# Mutating a minibinder against a RiboL-PSP-HEPN domain-containing protein

The starting design was a 64-residue minibinder that set two helices against a RiboL-PSP-HEPN domain-containing protein from Rhodobacterales.

Target sequence: MLPVLKQMMMVNVQQEATILAGFEVNYSKTDEHPSGADRLFKVMMRFEFSLKEIGYCQTARNQNAEVDWDRFANESLGVPFFDAIKAAGDVNVLLQTPPKRQIVDGQGYLNWEQVGAVSNIQELIGSLRRVRNNLFHGGKSGDPDKDRNDELVGNALSLIDAILQHDHDLRMMFEGNY

Starting binder sequence: MKEELLDRIAAALRAKEVPNSKEKMRDAIRFVRAGGRLVEETPERVILRRRAPDGRIETLVVEL

Here is the predicted structure of the unmutated complex.
């Protein structure tokens, strides 16, 4: 990369850091997010959109549309997919050491609760959703365990890839080649 | 096969840059999942038909 282009990229980052409602924000606190996190954000947005568009949607209590994850996991994936993904070995981190649950402890502090190994497709999908939630909802901002988080994001992307190879209709909507 | 039909619909929507292709593809996918079958396939349209659970005949026209 030419030095001039590198310099221009640095200037753009500084300008963005100063534009939020007159506040100067140190975005370096979030720039050390996991490798592949930006890709996971894009993939998850398209993935959830596609699930809802092909009919895996339901009405939430507040009348908002949301993904019907349980129905998708049971109808499209099920035990055969779960057995196959376990045998493939591509998502062992999600299976064996799934993402922790962020909780508020008895003293009002944020803390992390261990989650046991995944034993069914519903729990595997739960792990996928938790990777995204922990990352987007600020649970991982400034988290020093980058290797662990990189493994979780990598496993999430691998799981989504396997799902898209398995469900042709979902893949068609996801790819957008229409 | 159902997948081959949907692949042909997707390809036609893309090749002709059909307006509202997302909604058309969505509707085709949902209709085929509900038991829709091909009745007519021309360069201008695809017609799908299904028998609803109550016995009514439902038709989806995908204009290309």
């Amino acid at each position: 990369m030419l030095p001039v282009l590198k310099q221009m990229m640095m200037v753009n980052v500084q300008q963005e850091a100063t534009i939020l409602a007159g506040f100067e924000v140190n975005y370096s606190k979030t720039d050390e997010h996991p490798s592949g996190a930006d890709r996971l954000f894009k993939v998850m947005m398209r993935f959830e959109f596609s699930l809802k568009e092909i009919g895996y949607c339901q009405t939430a209590r507040n009348q908002n549309a949301e993904v019907d994850w349980d129905r998708f996991a049971n109808e499209s994936l099920g035990v055969p997919f779960f057995d196959a993904i376990k045998a493939a070995g591509d998502v062992n981190v999600l299976l064996q050491t799934p993402p922790k649950r962020q909780i508020v402890d008895g003293q009002g502090y944020l803390n992390w609760e261990q989650v046991g190994a995944v034993s069914n497709i519903q729990e595997l999908i739960g792990s996928l959703r938790r990777v995204r939630n922990n990352l987007f909802h600020g649970g991982k901002s400034g988290d020093p365990d980058k290797d662990r988080n990189d493994e979780l994001v990598g496993n999430a992307l691998s799981l989504i890839d396997a799902i898209l190879q398995h469900d042709h209709d979902l893949r068609m909507m996801f790819e957008g080649n229409y | 096969m159902k997948e081959e039909l949907l692949d042909r619909i997707a390809a036609a929507l893309r090749a002709k840059e059909v307006p509202n292709s997302k909604e058309k593809m969505r509707d085709a996918i949902r209709f085929v999942r509900a038991g829709g079958r091909l009745v007519e396939e021309t360069p201008e349209r695809v017609i799908l038909r299904r028998r609803a659970p109550d016995g009514r005949i439902e038709t989806l026209v995908v204009e290309l």

All structures here were predicted, and every verdict on binding came from scoring those models, not from experiment.

Along the binder's first helix, Glu3 touched target His168, Asp7 hydrogen-bonded to that histidine, and Leu6 rested against target Met172. Binder Leu13 and Arg14 met target Tyr178, with Arg14 also reaching target Asn177.

On the second helix, Ser21, Lys22 and Met25 gathered around target Tyr178, and Met25 also lay against target Met172 and Met173. Binder Ile29 covered target Ile54, while Arg26, Arg30 and Arg33 made polar contacts with a largely acidic patch that included target Glu53, Asp167 and Asp169.

Each mutant was built from the best design so far and compared with it. All mutated positions belong to the binder.

## Mutant 1

Leu13→Ala with Arg33→Glu was predicted to be very harmful, and the complex could not be modelled reliably. In the first helix, Leu13 had leaned on target Tyr178. In the second, Arg33 had hydrogen-bonded to target Tyr56 and formed salt bridges with Asp167 and Asp169. Glutamate would probably repel those aspartates, though the shorter side chain at 13 may also have mattered.

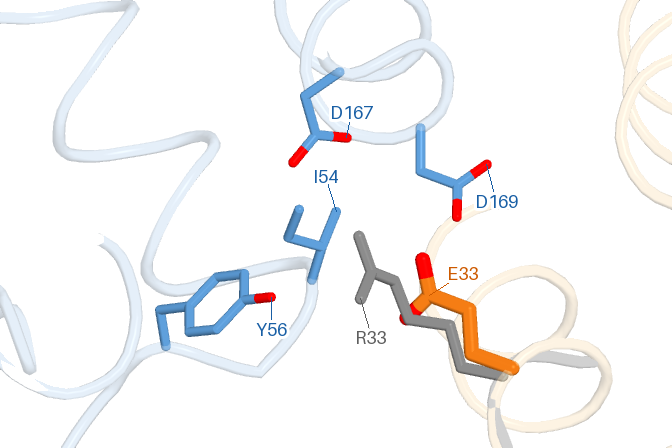
Arg33→Glu, laid onto the earlier design's pose, with the old side chain gray, the new one orange and target Ile54, Tyr56, Asp167 and Asp169 blue. These views use one predicted model apiece and draw its polar contacts as dashes; some don't hold up in repeat predictions, and the text doesn't count them.

## Mutant 2

Arg26→Tyr and Ile29→Leu, both in the second helix, made the modelled interaction weaker and left the binder's position uncertain. Tyrosine lacks the charge with which Arg26 had paired with target Glu53. Leucine branches differently from isoleucine and may have fitted less well against target Ile54 and Asp169.

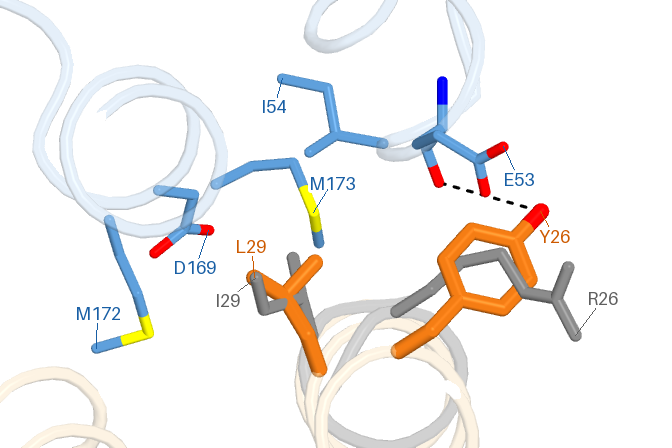
Arg26→Tyr and Ile29→Leu with target Glu53, Ile54, Asp169, Met172 and Met173.

## Mutant 3

Asp7→Tyr was disfavored by the calculation. This first-helix position gave up its hydrogen bond to target His168 and lay against target Met172 instead, while binder Glu3 picked up a bond to the histidine. The ring may have been too bulky, but the contacts alone did not explain the decline.

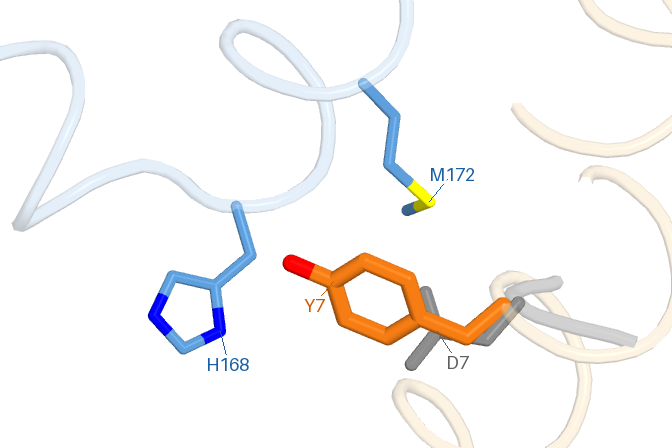
Asp7→Tyr with target His168 and Met172.

## Mutant 4

Glu3→Met with Arg30→Lys was inferior by the score, with no dependable binding arrangement. Glu3 had touched target His168. Arg30 had rested on target Ile54 and hydrogen-bonded to the backbone of Lys52 and Glu53. Lysine keeps the charge but lacks arginine's broad, flat array of hydrogen-bond donors, one possible cause of the loss.

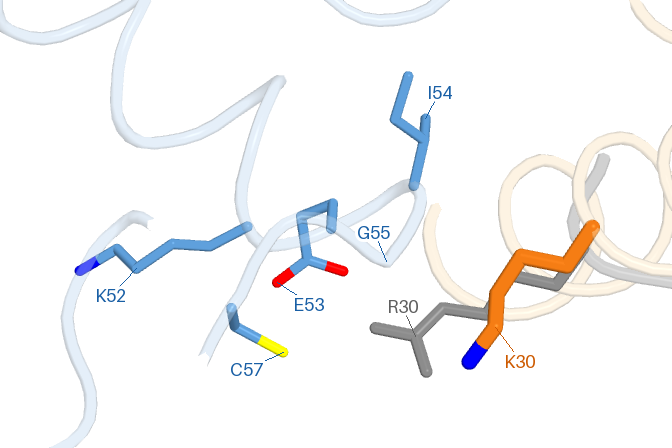
Arg30→Lys with target Lys52, Glu53, Ile54, Gly55 and Cys57.

## Mutant 5

Ala10→Tyr and Ser21→Ala made the modelled interaction much weaker, and the binder could not be placed with confidence. From the first helix, Ala10 had just grazed target Met172, Asn177 and Tyr178, so a large ring may have crowded them. Ser21 had hydrogen-bonded to the backbone of target Tyr178, which alanine's side chain cannot do.

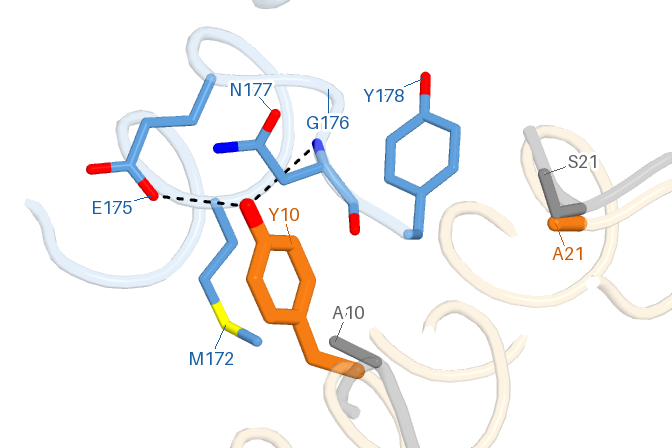
Ala10→Tyr and Ser21→Ala with target Met172, Glu175, Gly176, Asn177 and Tyr178.

## Mutant 6

The pair Arg14→Ala and Ser21→Leu was strongly disfavored by the calculation and gave no trustworthy complex. Arg14 had hydrogen-bonded to target Asn177 and Ser21 to target Tyr178. Neither replacement has a polar side chain, so the binder plausibly lost its hold on the end of the target chain from both helices.

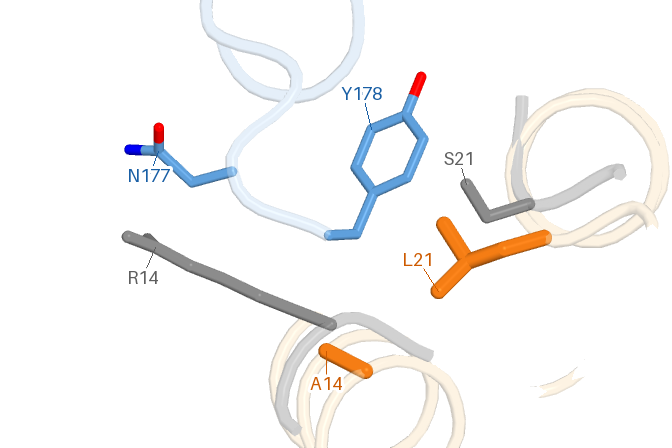
Arg14→Ala and Ser21→Leu with target Asn177 and Tyr178.

## Mutant 7

Arg26→Lys with Arg30→Lys was predicted to be harmful, and the docking became uncertain. The arginines had engaged the side chain of target Glu53 and the backbone of target Lys52 and Glu53, respectively. Since the net charge was unchanged, arginine's shape and bonding geometry probably mattered at one or both positions.

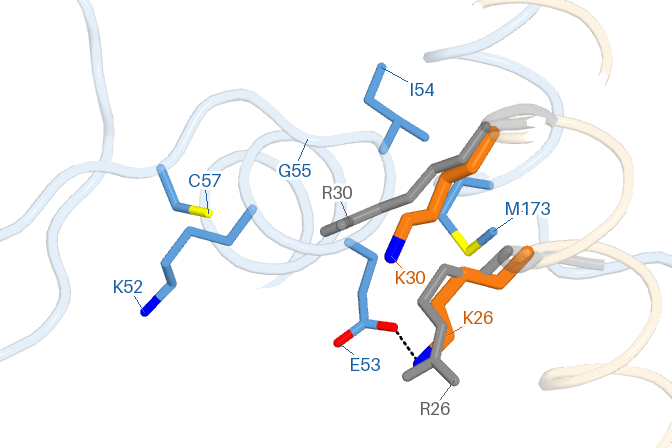
Arg26→Lys and Arg30→Lys with target Lys52, Glu53, Ile54, Gly55, Cys57 and Met173.

## Mutant 8

With Glu3→Lys and Asp7→Arg, the modelled interaction got weaker and no reliable placement emerged. Both original residues had faced target His168 from the first helix. Two long, positive side chains may have suited that histidine poorly, even on a target with acidic residues nearby.

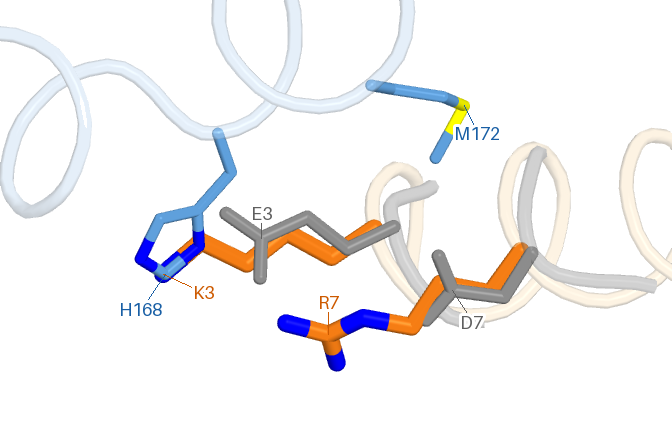
Glu3→Lys and Asp7→Arg with target His168 and Met172.

## Mutant 9

Arg14→Val plus Arg33→Asn was inferior by the score and left the complex in doubt. Valine could not reproduce Arg14's hydrogen bond to target Asn177. Asparagine, short and neutral, could not replace Arg33's salt bridges to target Asp167 and Asp169. Either loss could have been responsible.

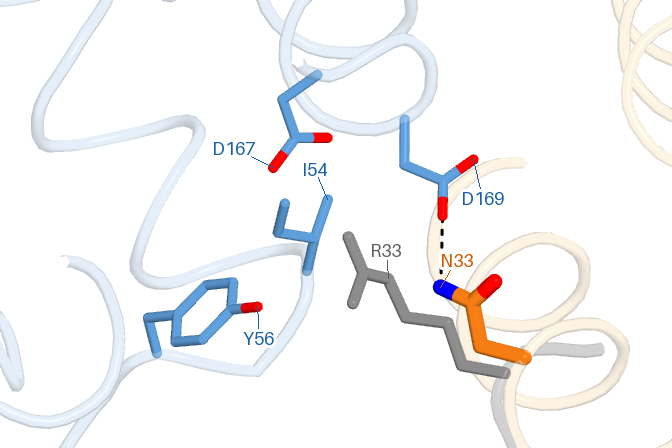
Arg33→Asn with target Ile54, Tyr56, Asp167 and Asp169.

## Mutant 10

Lys2→Arg was predicted to be very helpful and became the best design so far. At the start of the first helix, the lysine had made no consistent contact, whereas arginine formed a salt bridge with target Asp169. Its slightly longer reach and forked tip probably let it engage an aspartate that binder Arg33 already held from the other helix.

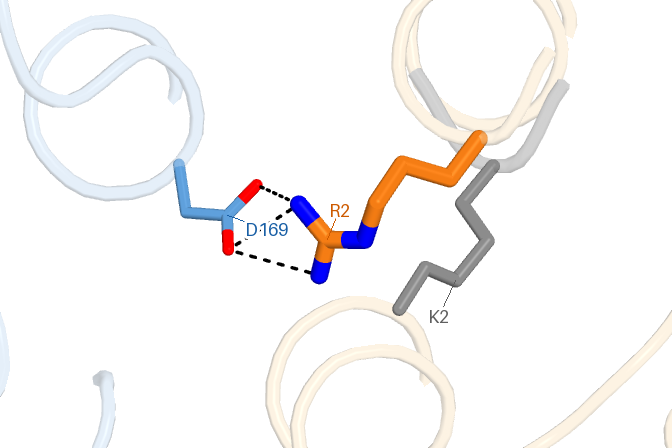
Lys2→Arg with target Asp169.

## Mutant 11

Arg14→Ser and Arg33→Tyr, added to the Arg2 design, were heavily disfavored by the calculation, and the binding arrangement was unresolved. Serine was probably too short to span target Asn177 and Tyr178 as Arg14 had. Tyrosine can hydrogen-bond, but it offered target Asp167 and Asp169 no positive charge.

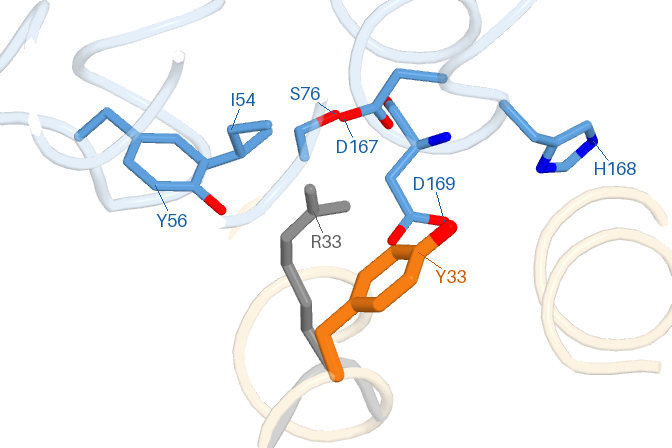
Arg33→Tyr, laid onto the earlier design's pose, with target Ile54, Tyr56, Ser76, Asp167, His168 and Asp169.

## Mutant 12

Asp7→Tyr with Arg14→Ile made the modelled interaction much weaker. Tyr7 again traded the bond to target His168 for contact with Met172, and binder Glu3 took over that bond. Ile14 still touched target Asn177 and Tyr178 but made no hydrogen bond.

Binder Arg26 gained contact with target Met173, but Leu13 and Ser21 no longer pressed against target Tyr178, and Met25 lost target Met172. The changes thus seemed to loosen packing beyond the mutated positions.

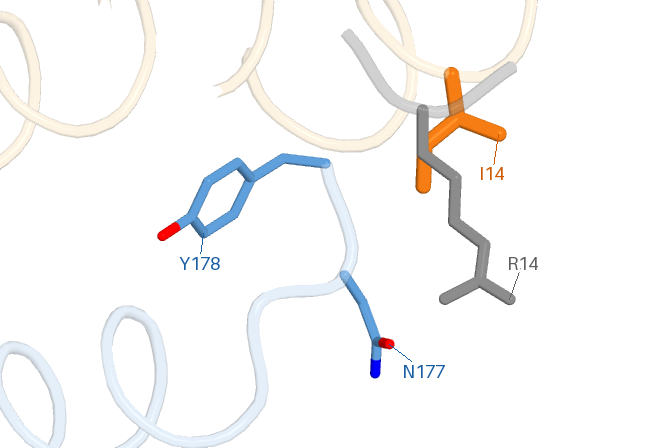
Arg14→Ile with target Asn177 and Tyr178.

## Mutant 13

Leu6→Lys with Ser21→Glu was far inferior by the score and yielded no credible docked model. Lysine put a charge where leucine had made a hydrophobic contact with target Met172. Glutamate, unlike serine, normally cannot donate a side-chain hydrogen bond, and may have been a poor partner for the backbone of target Tyr178.

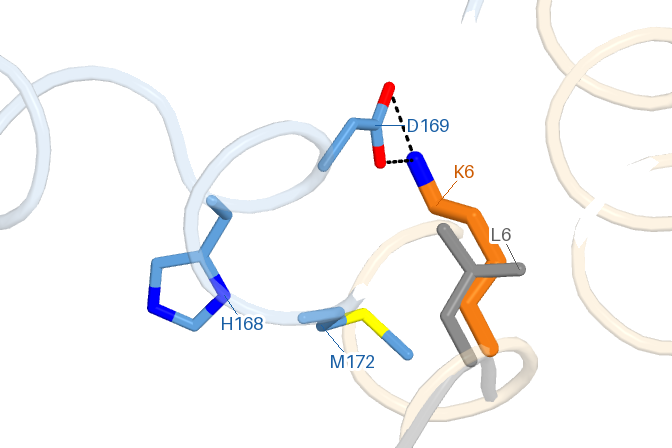
Leu6→Lys with target His168, Asp169 and Met172.

## Mutant 14

Glu3→Val and Lys22→His were favored by the calculation and joined Arg2 in the best design so far. Val3 kept the contact with target His168. In the second helix, His22 retained lysine's contacts with target Phe49 and Tyr178, added Glu53 and Met173, and hydrogen-bonded to Glu53 and Tyr178. A compact polar ring appeared to suit this mixed aromatic and acidic site, although neither mutation was tested alone.

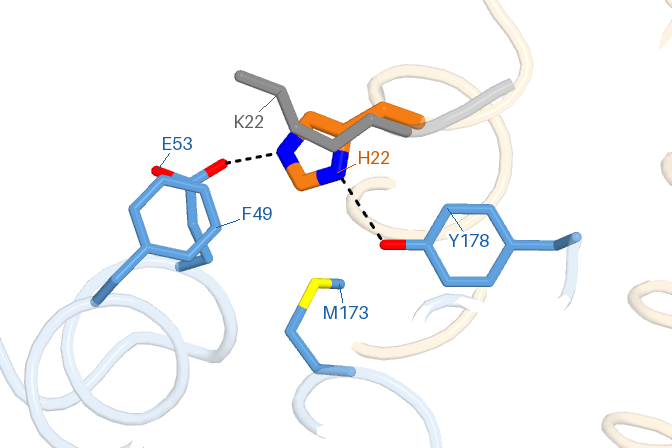
Lys22→His with target Phe49, Glu53, Met173 and Tyr178.

## Mutant 15

Arg26→Glu was predicted to be very harmful, leaving the binder without a well-defined position. It replaced the salt-bridge partner of target Glu53 with another negative charge, so repulsion was the likely cause. As a single mutation, it tied the loss directly to position 26.

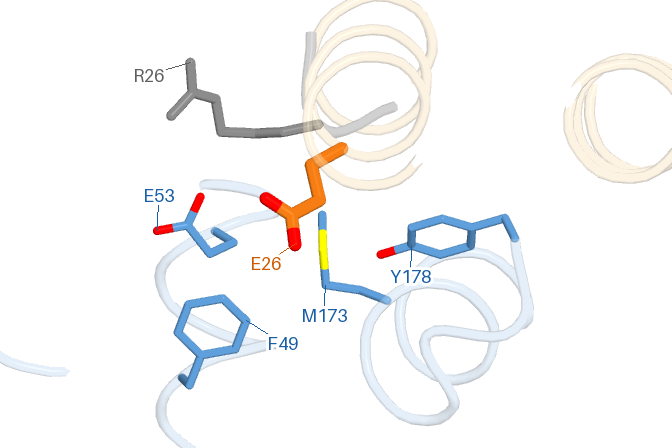
Arg26→Glu with target Phe49, Glu53, Met173 and Tyr178.

## Mutant 16

Asp7→Glu with Val18→Thr was predicted to be harmless but brought no clear gain, so it was not kept. Glu7 lost the bond to target His168 and only brushed Met172. Position 18, in a loop, made no lasting contact in either form. Binder Arg14 gained a bond to the backbone of target Asn177 and Arg26 reached target Met173, while Met25 lost target Met172. These shifts may have balanced out.

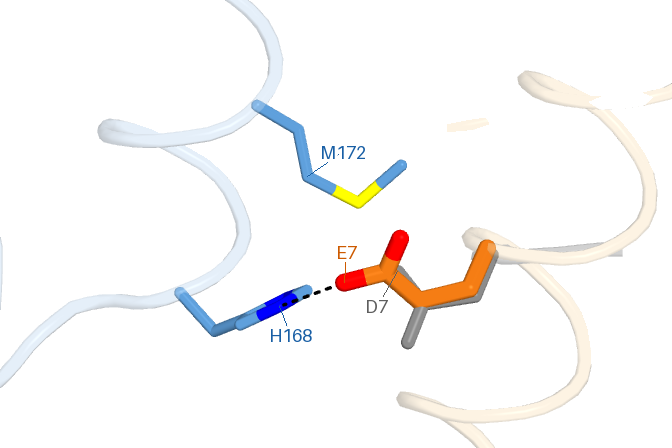
Asp7→Glu with target His168 and Met172.

## Mutant 17

Arg2→Asn and Leu13→Arg made the modelled interaction much weaker. The salt bridge from position 2 to target Asp169 disappeared, as did the contact from position 13 to target Tyr178, and neither new residue found a steady partner. Binder Arg14 gained a bond to the backbone of target Asn177, apparently too little to compensate. Given mutant 10, losing Arg2 probably contributed.

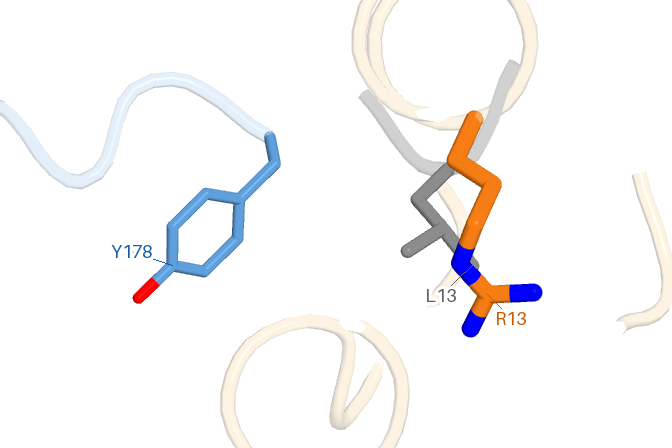
Leu13→Arg with target Tyr178.

## Mutant 18

Asp7→Glu with Ser21→Arg was superior by the score and became the best design so far. Glu7 exchanged the bond to target His168 for contact with Met172. Arg21 preserved serine's contact and backbone hydrogen bond with target Tyr178, using a longer, positive side chain. Binder Arg14 bonded to the backbone of target Asn177, while Leu13 lost touch with target Tyr178. Because Glu7 had brought no gain in mutant 16, Arg21 was the likelier contributor, but it was never tested alone.

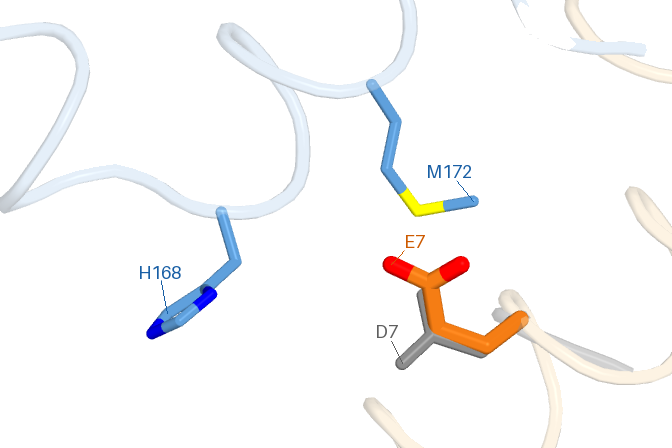
Asp7→Glu with target His168 and Met172.

## What the predictions favor against this target

The best design overall carried Lys2→Arg, Glu3→Val, Asp7→Glu, Ser21→Arg and Lys22→His. It was far superior to the start by the score, and its interface was modelled with confidence.

Final binder sequence: MRVELLERIAAALRAKEVPNRHEKMRDAIRFVRAGGRLVEETPERVILRRRAPDGRIETLVVEL

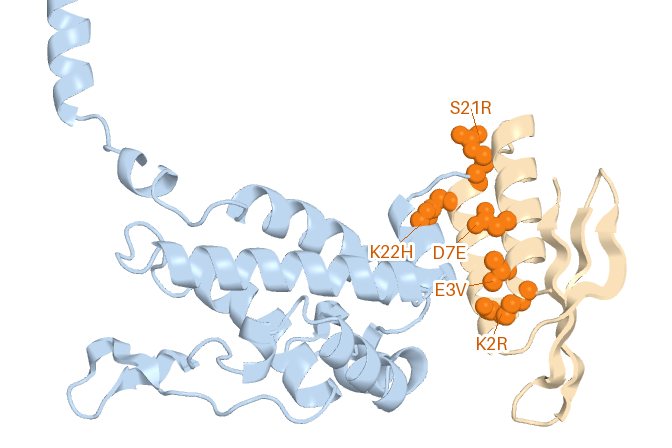
The final complex, with the target pale blue, the binder pale orange and the side chains that differ from the start as orange spheres.

The predictions favored arginines facing the target's acidic patch: binder Arg2 and Arg33 at Asp169, Arg33 also at Asp167, Arg26 beside Glu53, and Arg30 on the backbone of Lys52 and Glu53. Single mutations supported positions 2 and 26, while the evidence for 30 and 33 came from pairs.

Around target Asn177 and Tyr178, the models favored side chains that could both pack and donate hydrogen bonds, namely binder Arg14, Arg21 and His22. Hydrophobic residues completed the interface, with binder Val3 at target His168, Leu6 and Met25 at target Met172, and Ile29 at target Ile54. Binder position 7 accepted glutamate and did not need its original hydrogen bond.

The clearest things to avoid were glutamate at binder position 26 and tyrosine at 7. Paired mutations also argued, less directly, against lysine in place of interface arginines, any loss of Arg14 or Arg33, a charge at 6, a large ring at 10, and nonpolar or acidic side chains at 21.